Side-chain replacements in a minibinder against Mini-ribonuclease 3

The target was Mini-ribonuclease 3 from Paenibacillus sp. SGZ-1009. Its site comprised helical surfaces and adjoining loops, with a mixture of charged and nonpolar side chains.

Target sequence: MTSSDPEQPLMWFPFALSRPLEQMPPLALAYIGDAIHEVAVRQYLLSGKNLRPNYLHRLSTSYVSAGAQAKMLLYLEPQLTEEEASMTRQGRNAKSGTVPKNASVLDYRYATAWECLLGYLYYKGHQQRLLELITAGIQHLEQPPKP

Starting binder, 94 residues: SRRIRRYRRRILRALRRAVRNDDEAAILRLMRRFARFFRDMHREIRRRDDDDDDDDDNQERRLELYDLLFAAFDEIPRRYRQQLLRLVLAEPNQ

Predicted structure:
């Protein structure tokens, strides 16, 4: 048996997209990307030493916030391929109605861009790239904030 | 806003030309100019009186201003985006 096994689907569950990936709206890709980001953060936090539910909840909130996602994408932007940058541009420019008046427009738009990219990579089958970006992003967030 | 739309046309044209010419000094100069305009407009939006119908117009102007920032992001090489963002967020007296 060779080490080049047939390509396996990346999908966790057997539900195909209702249209080709190239025709999926960016906000629909962000919809699933939100969940992918959440699972990654939760799995990361469970690898740590403190498993108390209140601690996990508080720390998870700081990693899944729009601001955290925006910081991750801004950090990773120079490392994106043109294909990936195009997906973030589509997510950033997608209109989802109104941004709340008290919300950071930058954070909201960049979080959507990040989620759109994650959803795209998930369905495109680029599993290793997806893991690389999420891991690098989480490691960036672990750095102490500077005043 | 007519002011933001007019500036958008001028600044994006200038940025495209500087990038096409690979003129780093011009790119950096234009980014500083853009950041000053952005900070001035953002400050004006924040200081606007909210006790009339202008509150929804102010929100629209705020969204329009950020659309301009992202349009500028799309015109410059990606390696300059964090620098432009830092310039846009800088305090005016620092």

All structures and binding changes were computed, and none was measured. Each mutant was made from and compared with the reference, the best design at that point.

The first mutant, Asp56Gln with Gln82Leu, was a large downgrade to predicted binding. Binder Asp56, in helix 3, had formed a salt bridge with target Lys101, while Gln82, in helix 4, had hydrogen-bonded to the backbone of target Leu74. The mutant could not be placed reliably. Losing either interaction might have been responsible.

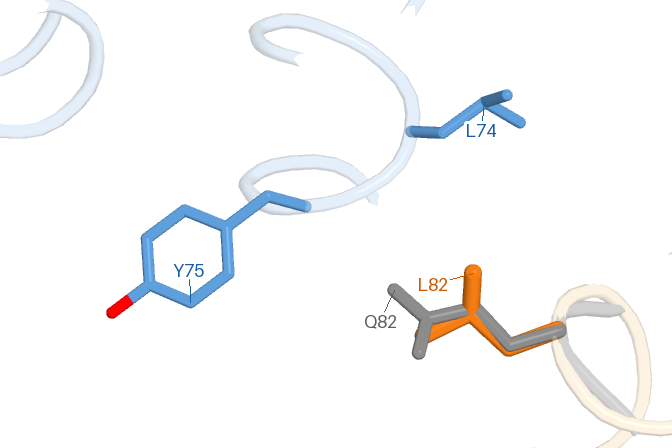
Gln82Leu beside target Leu74 and Tyr75, with the old side chain gray, the new one orange and target residues blue. Each close-up shows one of several predicted models, with close polar atoms joined by dashes; the text follows the consensus of the predictions, so the two can differ.

The predicted effect of Leu63Ile was weaker binding. In helix 3, the leucine had rested against target Val99 and Val105. No dependable complex emerged, but isoleucine branches nearer the backbone and may have fitted these valines less well.

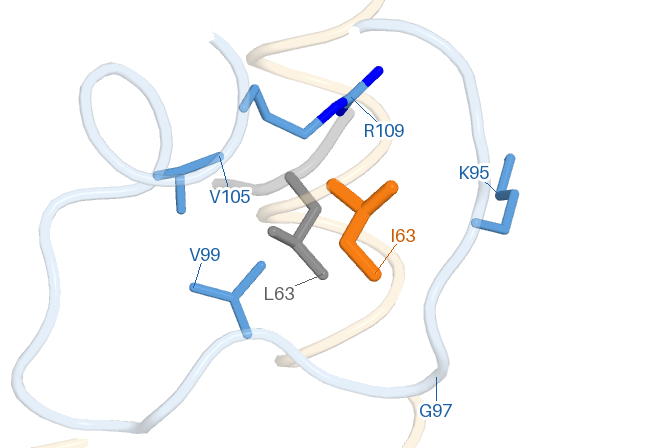
Leu63Ile near target Val99, Val105 and Arg109.

Judged against the reference, Gln59Asp with Arg78Ser greatly reduced modelled binding. Binder Gln59, in helix 3, had hydrogen-bonded to the target backbone at Val99. Binder Arg78, in helix 4, had done likewise at target Glu77 and Leu80 and paired with Glu82. The shorter replacements probably could not reproduce these bonds, though the mutant's placement was uncertain and their effects were inseparable.

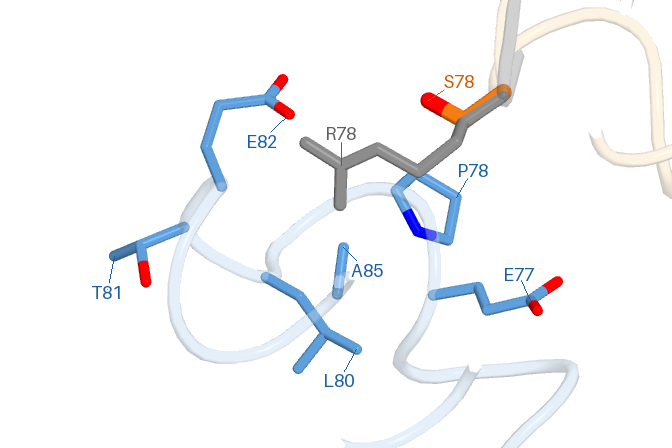
Arg78Ser laid onto the earlier design's pose, near target Glu77, Leu80, Glu82 and Ala85.

What Tyr80Ala did to this binder was raise its predicted affinity. Neither side chain at this helix 4 position touched the target consistently, so the contacts did not explain the gain. This mutant became the reference.

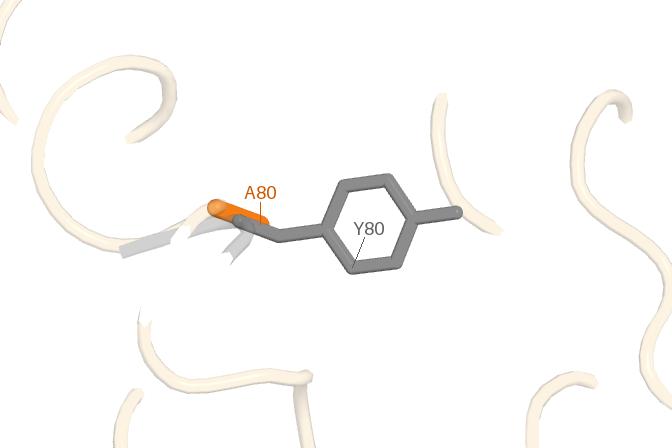
Tyr80Ala, with no target residue close enough to be drawn.

Basically, Asp74Glu pushed computed binding sharply downward. The helix 3 aspartate had lain against target Arg89 and formed a salt bridge with Arg92. Glutamate preserved the charge yet yielded no trustworthy complex, suggesting that its extra methylene was poorly accommodated.

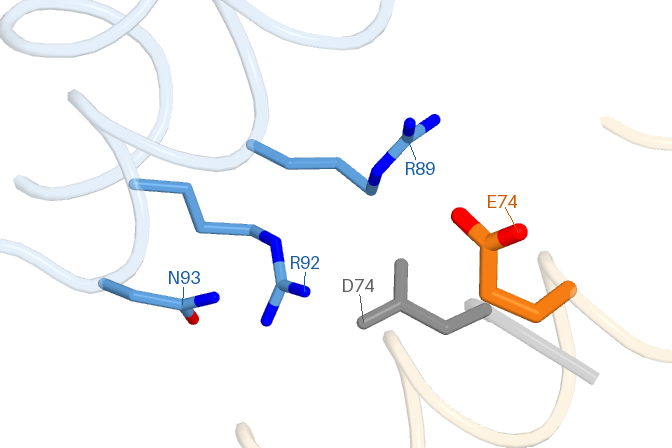
Asp74Glu near target Arg89, Arg92 and Asn93.

Arg62Gln was a large loss for predicted binding. From helix 3, the arginine had hydrogen-bonded to the backbone of target Lys101 and Ala103. Glutamine retained only the contact with target Val105, and binder Gln59 also lost its bond to target Val99. Arginine's reach and multiple donors apparently helped hold the binder against this loop.

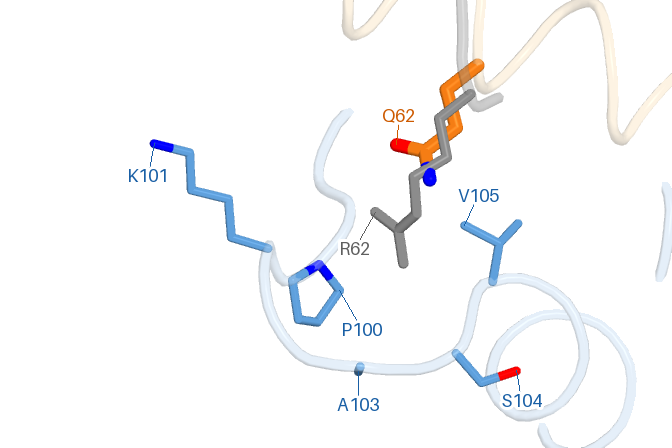
Arg62Gln near target Lys101, Ala103 and Val105.

Arg81Glu amounted to an upgrade in modelled binding. The helix 4 arginine had paired with target Glu77 but sat near the positive Arg92. Glutamate reversed this, bridging to target Arg92 while lying near the negative Glu77. Binder Arg78 gained a salt bridge to target Glu77, binder Asp74 gained a hydrogen bond to target Asn93, and binder Phe73 shifted from target Tyr110 to Arg92. The charges seemed better matched overall, and Glu81 was carried forward.

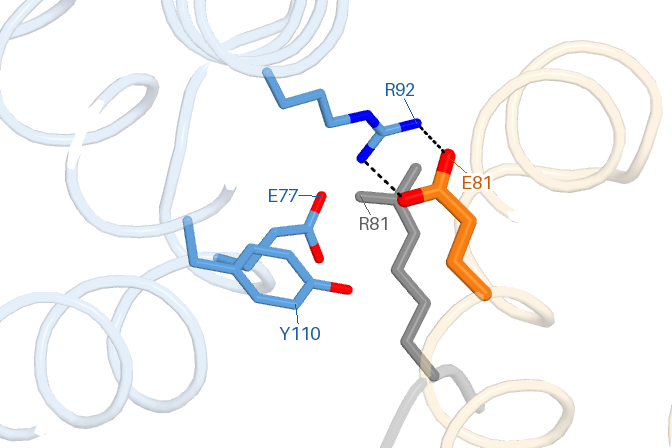
Arg81Glu near target Glu77, Arg92 and Tyr110.

The expected effect of Leu63Ile with Glu81Ile was much weaker binding. Binder Ile63 only grazed target Val99 and Arg109, and Ile81 gave up the salt bridge to target Arg92. Binder Phe73 regained target Tyr110, but binder Leu85 and Leu89 lost target Tyr110 and Leu106, respectively. Leu63Ile had already hurt alone, so the missing bridge could not take all the blame.

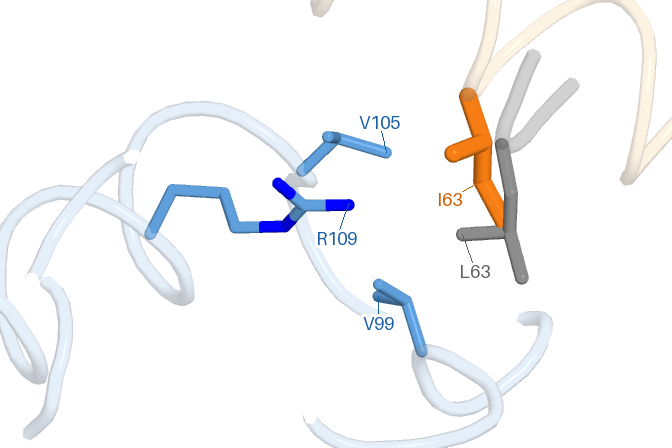
Leu63Ile beside target Val99, Val105 and Arg109.

Against the reference, the effect of Asp53Gln with Phe70Trp was a steep reduction in predicted binding. Binder Asp53 lay in a loop without lasting target contact, whereas Phe70, in helix 3, had nestled among target Arg92, Leu106, Arg109 and Tyr110. Crowding by the larger ring was plausible, but there was neither a reliable complex nor a single replacement to confirm it.

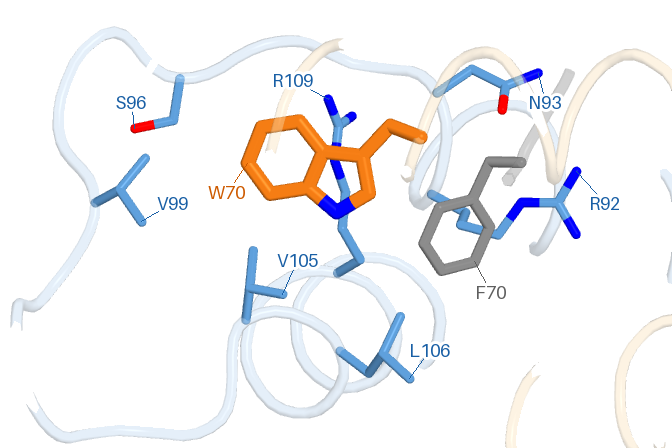
Phe70Trp near target Arg92, Leu106 and Arg109.

What Leu63Ala did was lower computed affinity greatly. Alanine no longer reached target Val99 and Val105, and binder Gln59 lost its hydrogen bond to the target backbone. Together with the isoleucine result, this suggested that both leucine's size and its shape mattered.

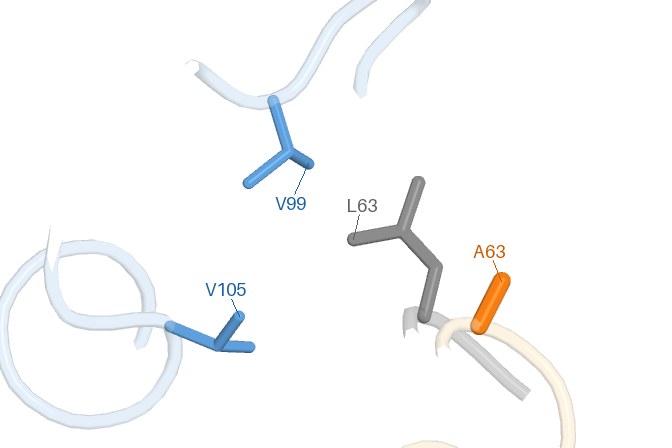
Leu63Ala beside target Val99 and Val105.

In short, Leu85Ile drove modelled binding far downward. The helix 4 leucine had spanned target Leu74, Leu106 and Tyr110, while isoleucine met only the tyrosine. In this background, losing both target leucines probably removed too much nonpolar contact.

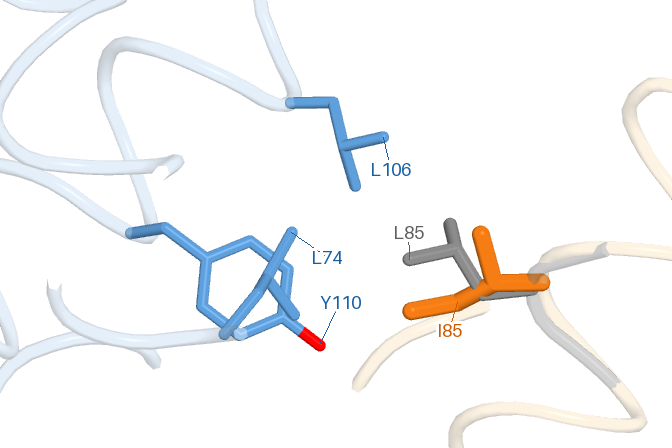
Leu85Ile near target Leu74, Leu106 and Tyr110.

Phe73Gln with Leu89Gln was a gain for predicted binding. In binder helix 3, Gln73 still lay against target Arg92 and added hydrogen bonds to it and Tyr110, which a phenyl ring could not provide. In binder helix 4, Gln89 kept leucine's contact with target Leu106. The new bonds offered an explanation, although neither replacement was tested alone. Both entered the reference.

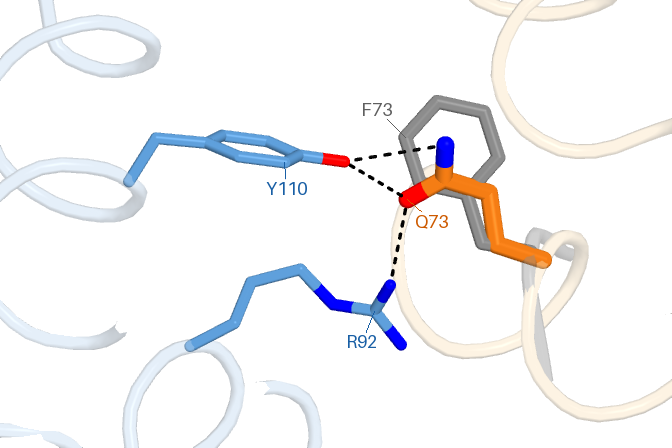
Phe73Gln beside target Arg92 and Tyr110.

Arg78Ala counted as a downgrade to computed binding. Alanine lost the backbone bonds to target Glu77 and Leu80, the salt bridges to Glu77 and Glu82, and the contact with Ala85. A new hydrogen bond from binder Gln82 to target Glu77 apparently did not compensate.

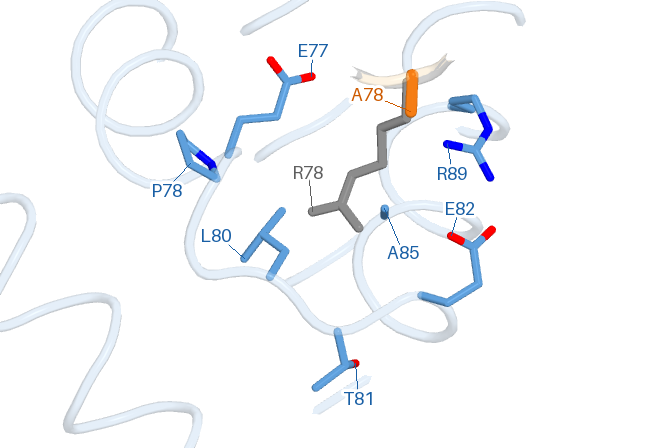
Arg78Ala near target Glu77, Leu80, Glu82 and Ala85.

The predicted effect of Leu85Ile, repeated on the newer reference, was about no change in binding. Isoleucine again lost target Leu74, but now kept Leu106 as well as Tyr110. That retained contact may have explained the tolerance, which appeared to depend on the surrounding binder residues.

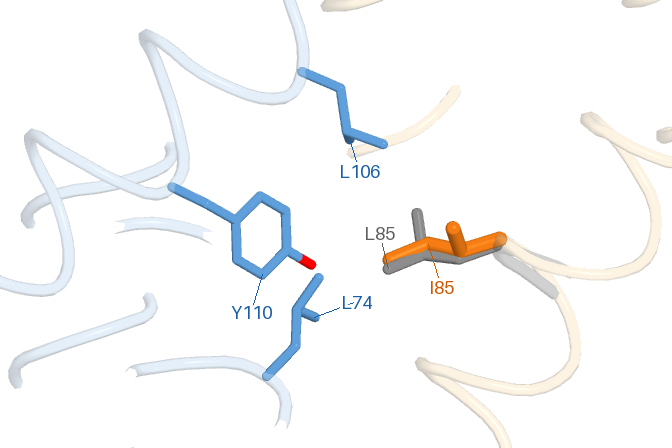
Leu85Ile beside target Leu74, Leu106 and Tyr110.

Compared with the reference, Arg78Asp caused a large reduction in modelled binding. Aspartate lost arginine's bonds and put negative charge near target Glu82, while binder Asp67 lost its salt bridge to target Lys95. New links from binder Asp78 to target Arg89 and binder Gln82 to target Glu77 did not rescue it. Repulsion may explain why it fared worse than alanine.

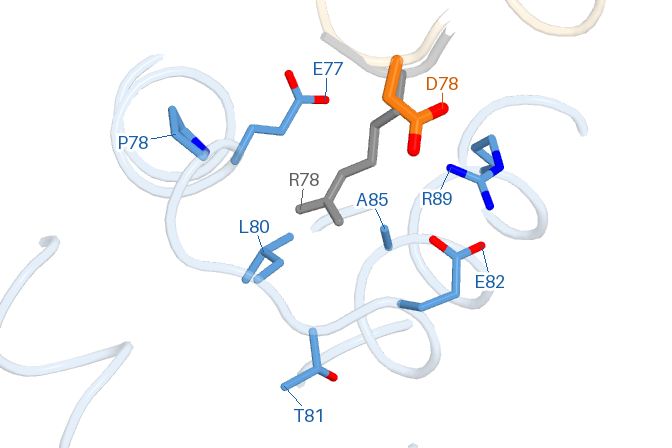
Arg78Asp near target Glu77, Glu82 and Arg89.

The best design carried Phe73Gln, Tyr80Ala, Arg81Glu and Leu89Gln. Its interface was modelled with confidence, and its predicted binding was far better than that of the start.

Final sequence: SRRIRRYRRRILRALRRAVRNDDEAAILRLMRRFARFFRDMHREIRRRDDDDDDDDDNQERRLELYDLLFAAQDEIPRRAEQQLLRLVQAEPNQ

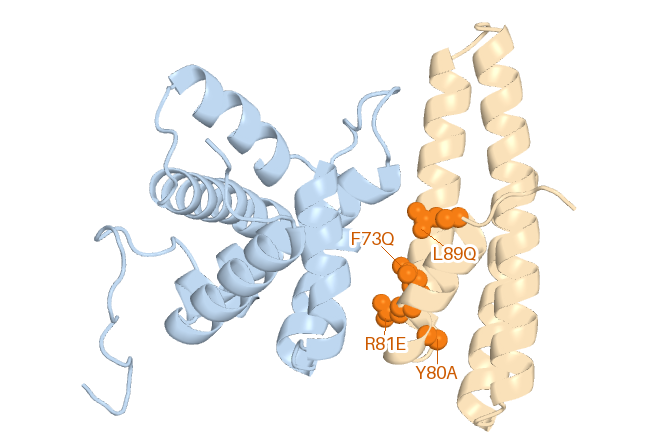
The final complex, with the target pale blue, the binder pale orange and side chains differing from the start as orange spheres.

Overall, the predictions favored an interface built on binder helices 3 and 4. Its nonpolar center used Leu63, Tyr66, Phe70 and Leu85 against the patch around target Val105 and Leu106. On either side, they favored arginines at binder positions 62 and 78 to reach the target backbone. Around target Arg92, they favored a short acid at binder position 74, glutamate at 81 and possibly a hydrogen-bonding glutamine at 73, tested only alongside Gln89. Alanine at binder position 80 helped for reasons unresolved.

The binder changes to avoid were removing either arginine, especially for an acid at 78, lengthening Asp74, shrinking or reshaping Leu63, and probably enlarging Phe70. Leucine was the safer choice at 85. Asp56, Gln59 and Gln82 seemed worth keeping, though they were replaced only in double mutants.